The target was [ribosomal protein bS18]-alanine N-acetyltransferase from Erysipelotrichaceae: MIRQANEQDLKALARLEGRSFQNPWTIENIQQDLKVNPFSTILVDEEDGRIRAYLDLWITFEKAQIARIATDPEFRKQGLAKALIQKGIEMAQEQQAEEFSLDVRVSNQPAIALYESMGFIILHRSKNYYEGKEDGLLMAMGI

The starting antibody Fv, numbered sequentially along each chain (H: heavy, L: light; target residues unprefixed), was: VH: EVQLQQSGAELVKPGASVKLSCTASGFTSTNHTSHWVKQRPEQGLEWIGRINPNRGYIKYDPKFQGKATITADTSSNSAYLQLSSLTSEDTAVYYCSRSDPLIPLYYWGQGTLVTVSA VL: DIQMTQSPSSLSASLGGKVTITCKASQDVGYALAWYQHKPGKGPRLLIHYIDRLQPGIPSRFSGSGSGRDYSFSISNLEPEDIATYYCLQYLYGRTFGGGTKLEIK

Computed backbone of the complex, before any changes:
């Protein structure tokens, strides 16, 4: 079930970050977007008290963008990321954003393929975007 | 050929209202956002707001909230800008523009001069 | 409320030369940065969007770069038709144009 995150989710989100990334966001980074950043909405997929995936979505005046997305490795390939993104697009449309975007590592072919299947196209390649070592792709779609 | 044709120059009194039009031709898609942009004499460009009638989206820059009203008529492929309670600050050239998905303010009209004078 | 500080306000250069115009945003605008050419009596013309993506029909002597708050626009091999005023546009937080740069060719 997809719902908005709250403060009680912070430790679970930090744990999910640690399981998902080599360079996880800190609990303070997550808290900043949960409590302070007025453009941020954090969505979680929760089942049986367990957070299996989350999406940190920034919706500004004209654009929405994914600041962070993670699926627990145990629950990958079950469509959780796609469902979160679809919900994020709906929320962005309700706020009359016209564009939905994300950044992804050039090496992450499974994610790129998923995003393309959803209608995202590659618009830009940023040299050494990740850790100063790997290029990033800006992908976007009109909404 | 894609074209945006704007209505002619206006000379109006302070306190009055004016309604400008912008008619599009040559577009093959109806999912476009129409924009209005202001340029005062010897000044830069200021974005006023936009409308996408297909999605029901209307937004204004806060500086123009209450001053400008943007509408559209899909049957005539036209967008309109109404300016109310005119002052000398409203004397400017007003441009219409259209954006495509992912491409900002791509097509532009020729501009309409509005002169507010007693 | 985003400020776009464009520099310089005016520029004079020789045919065949190169010029660079900068825009500084009051906060990070990411990829949402475009450049326009504006000639008297006509509507503006979109040259570049998403920082460095040239529109169809725009010569490759026009280029853009930048990130975060600092963006640059360059014209190489200047031609007489490049006499115009150039504007940046941020379109992440609403839409804000820079103040413009008048380009003259001597």
């Amino acid at each position: 079930m997809i719902r908005q995150a709250n403060e009680q989710d912070l430790k679970a989100l930090a744990r999910l970050e640690g399981r998902s990334f080599q360079n996880p966001w800190t609990i303070e980074n997550i808290q900043q977007d949960l409590k302070v950043n007025p453009f941020s909405t954090i969505l979680v997929d929760e089942e049986d008290g367990r957070i299996r995936a989350y999406l940190d979505l920034w919706i500004t005046f004209e654009k929405a963008q994914i600041a962070r997305i993670a699926t627990d490795p145990e629950f990958r390939k079950q469509g959780l990321a796609k469902a979160l993104i679809q919900k994020g697009i709906e929320m962005a449309q309700e706020q009359q954003a016209e564009e939905f975007s994300l950044d992804v590592r050039v090496s992450n072919q499974p994610a790129i393929a998923l995003y393309e299947s959803m209608g995202f196209i590659i618009l830009h390649r940023s040299k050494n975007y990740y850790e100063g070592k790997e290029d990033g792709l800006l992908m976007a779609m009109g909404i | 050929e894609v074209q945006l044709q704007q209505s002619g120059a206006e000379l109006v009194k302070p306190g009055a209202s004016v309604k400008l039009s912008c008619t599009a031709s040559g577009f093959t898609s109806t999912n476009h956002t129409s924009h209005w942009v202001k340029q005062r004499p010897e000044q830069g460009l200021e974005w006023i707001g936009r409308i996408n009638p297909n999605r029901g989206y209307i937004k204004y820059d806060p500086k123009f909230q209450g001053k400008a009203t943007i509408t559209a008529d899909t049957s005539s492929n036209s967008a309109y800008l109404q300016l109310s309670s005119l002052t000398s600050e409203d004397t400017a050239v007003y441009y219409c523009s259209r954006s495509d998905p992912l491409i900002p303010l791509y097509y532009w009209g020729q501009g309409t001069l509005v002169t507010v004078s007693a | 409320d985003i400020q776009m500080t464009q520099s310089p306000s005016s520029l004079s250069a020789s045919l065949g030369g190169k010029v660079t115009i900068t825009c500084k945003a009051s906060q990070d605008v990411g990829y949402a940065l475009a450049w326009y050419q504006h000639k008297p009596g006509k509507g503006p013309r979109l040259l570049i969007h998403y920082i460095d993506r040239l529109q169809p029909g725009i010569p490759s002597r026009f280029s853009g770069s930048g990130s975060g708050r600092d963006y640059s626009f360059s014209i190489s091999n200047l031609e007489p038709e490049d006499i115009a005023t150039y504007y940046c546009l941020q379109y992440l937080y609403g839409r804000t144009f820079g103040g413009g740069t008048k380009l003259e060719i001597k």

All structures were computed, and every change in binding reflects how a model judged the interface, not a measurement.

## Round 1

The first mutation was H:R55->L in CDR-H2, where arginine lay against I143 and hydrogen-bonded to its backbone. Predicted affinity decreased sharply, and the model could not place the antibody reliably. Leucine cannot donate that hydrogen bond, which may explain the loss.

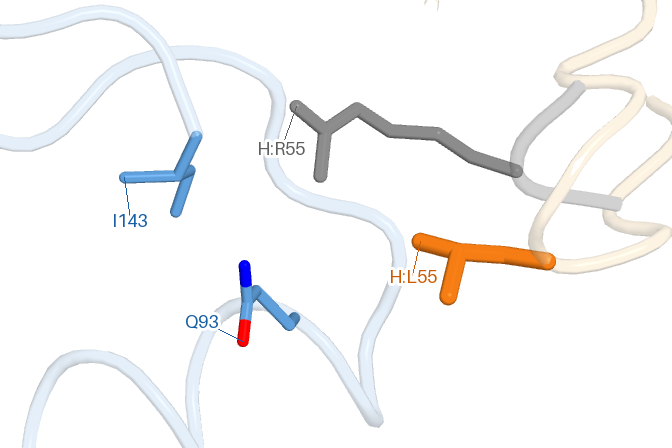
H:R55->L near Q93 and I143, with the old side chain gray, the new one orange and target residues blue. These views use one predicted model apiece and draw its polar contacts as dashes; only those that persist from model to model count as bonds in the text.

## Round 2

H:G56->S replaced a neighboring glycine that only grazed Q96. The modelled interaction got weaker. Serine found no lasting partner, and H:R50 lost its bond to the Q96 backbone. The loop may have needed glycine's conformational freedom.

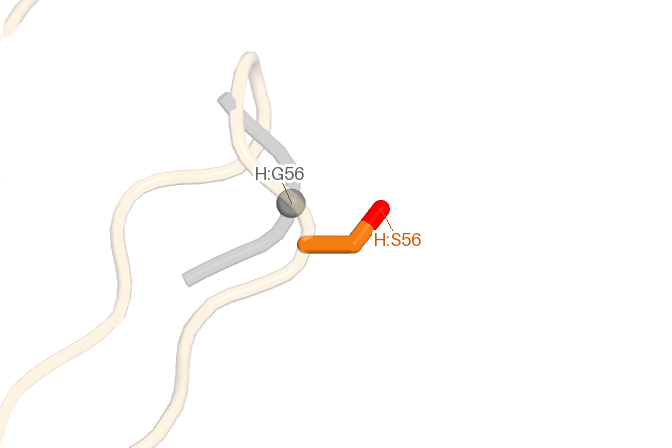
H:G56->S, with the old binder laid onto the new pose and no target residue close enough to draw.

## Round 3

L:Y31->H changed a CDR-L1 tyrosine that rested against H124 and L138 and hydrogen-bonded to S126. This was predicted to impair binding severely, leaving no dependable pose. Histidine, shorter and more polar, probably could not cover the same surface.

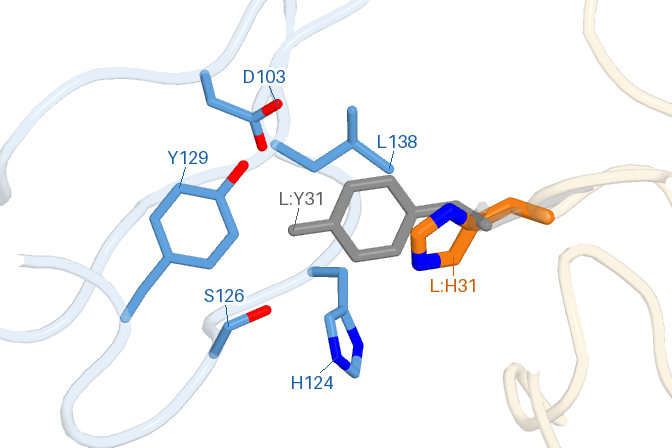
L:Y31->H beside D103, H124, S126, Y129 and L138.

## Round 4

Next came H:R50->H + H:L102->K + L:L92->S. The arginine formed salt bridges with E62 and E98; H:L102, in CDR-H3, nestled among E99, I121, L123, A140 and M141; and L:L92 contacted T60 and K63.

The combination was expected to reduce affinity greatly, and its placement was uncertain. Lost salt bridges or a charge on a largely hydrophobic patch could each have been responsible.

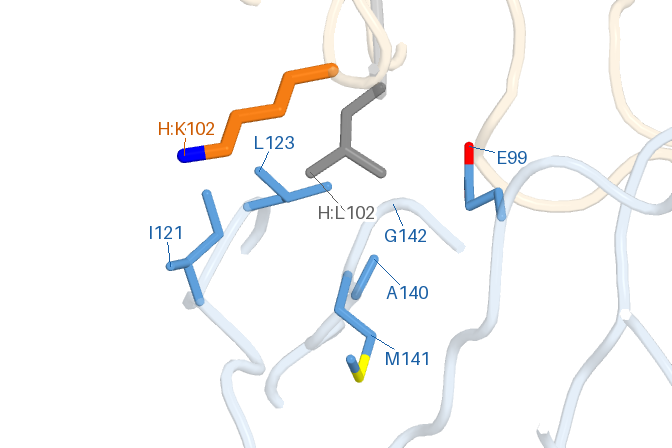
H:L102->K near E99, I121, L123, A140 and M141, with the variant laid onto the earlier design's pose.

## Round 5

In H:P53->F + H:I103->Y + L:G94->P, neither heavy-chain residue had a consistent target contact, while the CDR-L3 glycine brushed F61 and E62.

Predicted affinity increased, and this became the current lead. L:P94 settled against F61 and H:N52 gained a hydrogen bond to E98, while the new aromatics had no stable partners. Proline may have added nonpolar contact and stiffened its loop, though its share was not isolated.

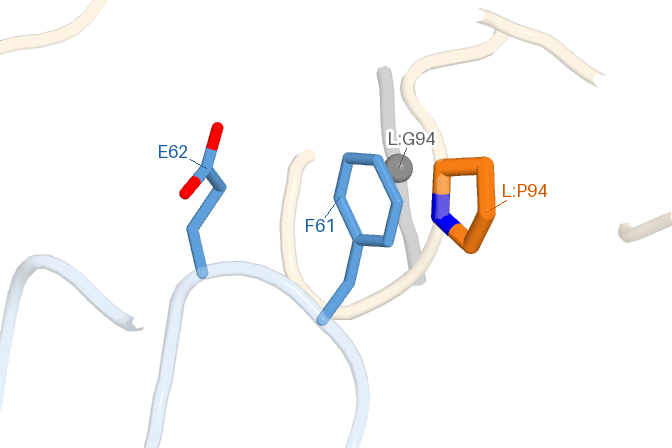
L:G94->P beside F61 and E62.

## Round 6

H:R50->K + H:Y57->N altered CDR-H2, where the arginine engaged E62, E98 and the Q96 backbone, and the tyrosine leaned on Q96.

The modelled interaction got much weaker. Yet lysine formed salt bridges with E62 and E98, and asparagine still touched Q96. The lost backbone bond or aromatic surface may have mattered, but the contacts did not explain so large a drop.

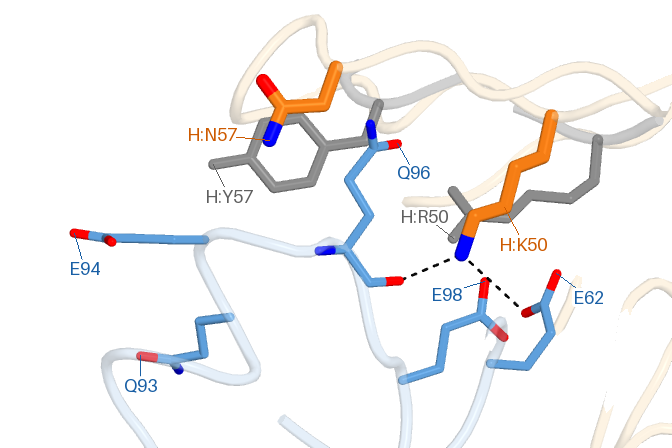
H:R50->K + H:Y57->N near E62, Q96 and E98.

## Round 7

H:Y57->F + L:Y93->Q changed the tyrosine on Q96 and a CDR-L3 tyrosine lying against F39 and T60. The pair was predicted to impair binding heavily. No trustworthy pose emerged to show whether the missing hydroxyl or the new glutamine was to blame.

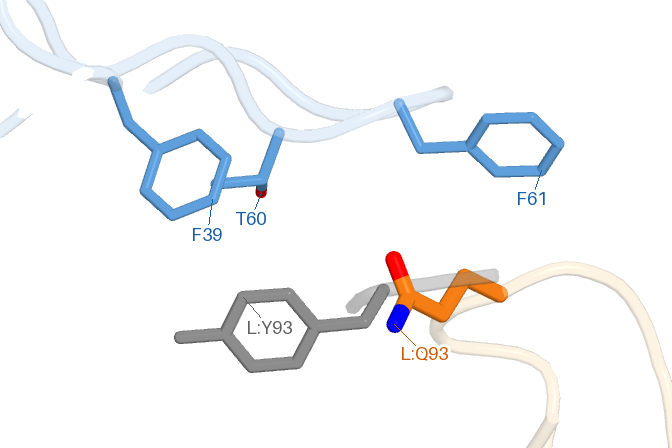
L:Y93->Q near F39, T60 and F61.

## Round 8

L:A32->Y enlarged a CDR-L1 residue that touched K63. This mutation was expected to enhance affinity and joined the current lead. Tyrosine kept the K63 contact and reached across to hydrogen-bond with E99 and S101. Its ring probably filled space that alanine had left empty, with a hydroxyl suited to these polar strand residues.

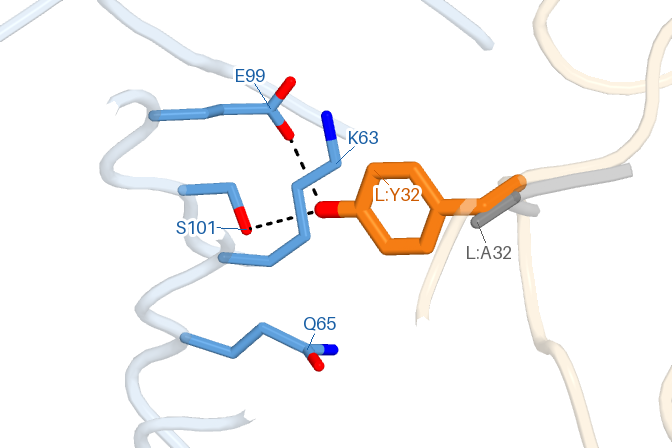
L:A32->Y among K63, Q65, E99 and S101.

## Round 9

The mutations were H:N31->K + L:R53->N + L:L92->F. H:N31 had no regular partner, L:R53 in CDR-L2 skimmed I122 and L123, and L:L92 sat against T60 and K63.

The modelled interaction got stronger, and all three were carried forward. L:N53 hydrogen-bonded to the L123 backbone, while L:F92 lay against K63 and bonded to it through its own backbone. H:K31 remained unengaged, and H:Y103 now reached L123. The closer light-chain fit plausibly helped, although L:Y32 lost its bond to E99.

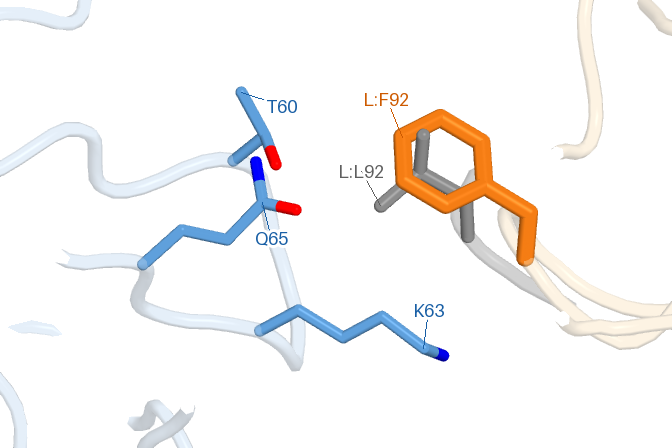
L:L92->F beside T60, K63 and Q65.

## Round 10

H:R55->K + L:Y93->G replaced the arginine bonded to the I143 backbone and the tyrosine that now rested on F61.

The pair was predicted to improve binding and entered the current lead. Lysine preserved the bond that leucine could not make, suggesting that position 55 needed a long, positively charged donor. Glycine scarcely met F61, but L:P94 regained contact with it. The ring at L:93 thus appeared dispensable, and removing the side chain may have let the loop settle.

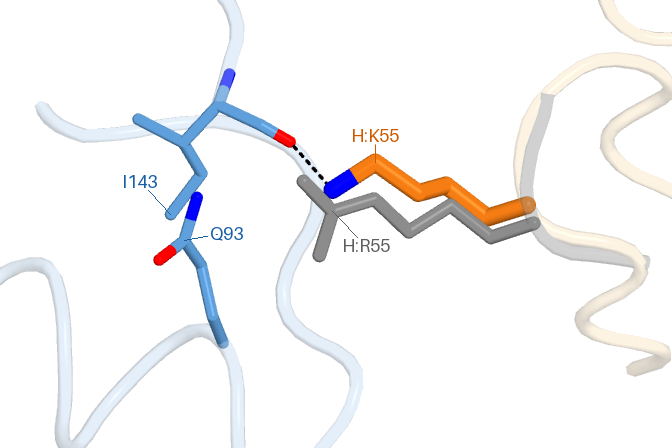
H:R55->K near Q93 and I143.

## Round 11

H:N52->S + L:R95->Y changed an asparagine hydrogen-bonded to E98 and an arginine that formed a salt bridge with E62, close to the like charge of K63.

Predicted affinity decreased steeply. Serine hardly reached E98, and tyrosine contacted F61 and hydrogen-bonded to E62. That neutral bond may have been a poor substitute for the salt bridge, though the shortening at H:52 could also have been costly.

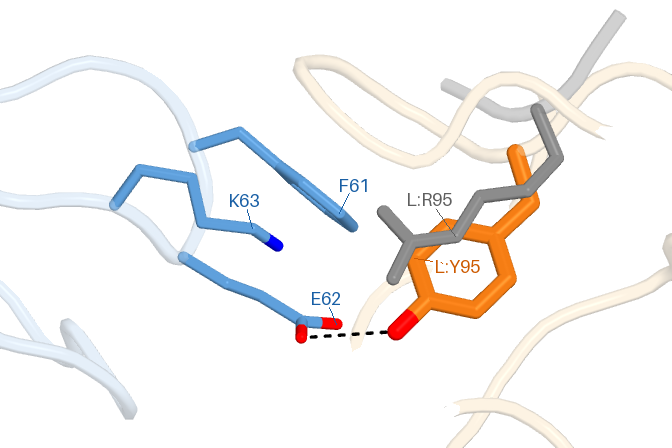
L:R95->Y beside F61, E62 and K63.

## Round 12

In H:T33->H + H:L102->Y + L:N53->E, the threonine was only just in reach of E98, the leucine covered the patch around I121 and A140, and the asparagine held the L123 backbone.

These were expected to reduce affinity substantially, despite new hydrogen bonds from histidine to E98, tyrosine to the G142 backbone and glutamate to H124. Tyrosine gave up leucine's contacts with E99 and A140, and L:Y50 and L:D52 lost their bonds to H124. The new bonds apparently did not make up for the disturbed fit.

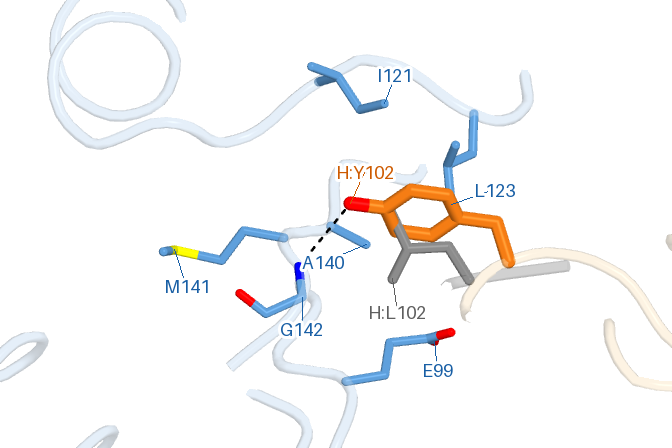
H:L102->Y near E99, I121, L123, A140, M141 and G142.

## Round 13

H:R50->A + H:K59->I + L:F92->D replaced the arginine paired with E98, a lysine with no persistent contact by then, and the phenylalanine on K63.

The modelled interaction got far weaker, and the pose shifted. Isoleucine found F61, but alanine had no partner and aspartate only grazed K63 despite its opposite charge. Losing the salt bridge and the ring together may have loosened the interface.

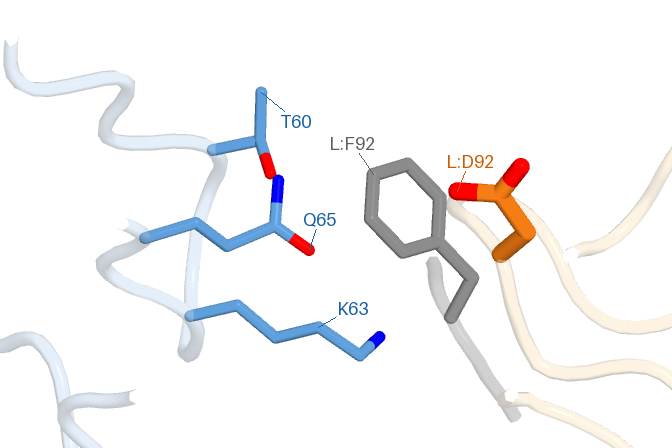
L:F92->D near T60, K63 and Q65.

## Round 14

H:L102->H changed only the leucine lying across E99, I121, L123, A140 and M141. Predicted affinity decreased markedly. Histidine hydrogen-bonded to E99 but lost I121, and neighboring H:Y103 left L123. Together with the lysine and tyrosine variants, this suggested that the patch preferred a compact aliphatic side chain.

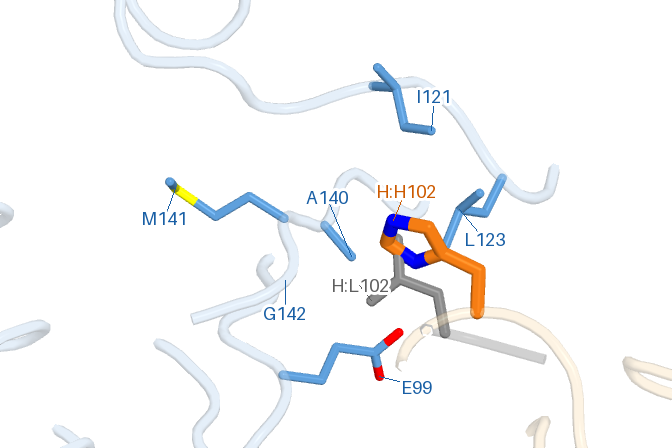
H:L102->H among E99, I121, L123, A140 and M141.

## What the target favored

The best design came from round 10 and combined the mutations of rounds 5, 8, 9 and 10. Its interface was modelled with confidence, and its predicted affinity was far above that of the start: VH: EVQLQQSGAELVKPGASVKLSCTASGFTSTKHTSHWVKQRPEQGLEWIGRINFNKGYIKYDPKFQGKATITADTSSNSAYLQLSSLTSEDTAVYYCSRSDPLYPLYYWGQGTLVTVSA VL: DIQMTQSPSSLSASLGGKVTITCKASQDVGYYLAWYQHKPGKGPRLLIHYIDNLQPGIPSRFSGSGSGRDYSFSISNLEPEDIATYYCLQYFGPRTFGGGTKLEIK

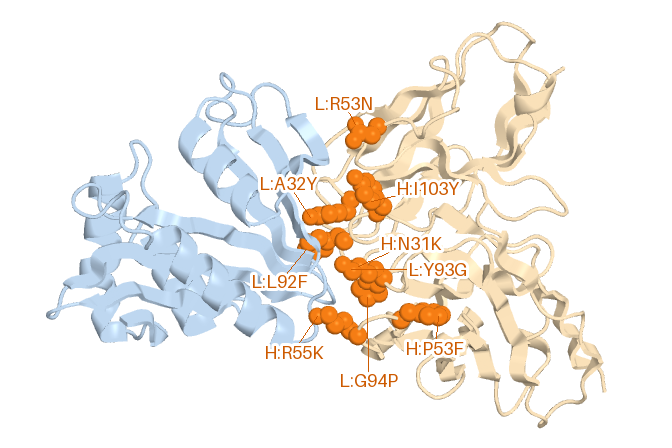
The final complex, with the target pale blue, the binder pale orange and side chains that differ from the start as orange spheres.

The predictions favored leucine at H:102 on the I121, L123, A140 and M141 patch, tyrosine at L:31 over H124 and L138, and a long donor, lysine or arginine, at H:55 for the I143 backbone. They also favored tyrosine at L:32 against K63 and glycine at H:56.

Other preferences rested on combined mutations and were less certain. The acidic E98 and E62 were met by arginines at H:50 and L:95, supported by H:N52. Rings suited H:57 on Q96 and L:92 on K63, proline at L:94 suited F61, and asparagine at L:53 reached the L123 backbone.

The predictions argued against polar or charged replacements at H:102, a nonpolar H:55, a smaller ring at L:31, and giving up salt bridges or close packing for extra hydrogen bonds.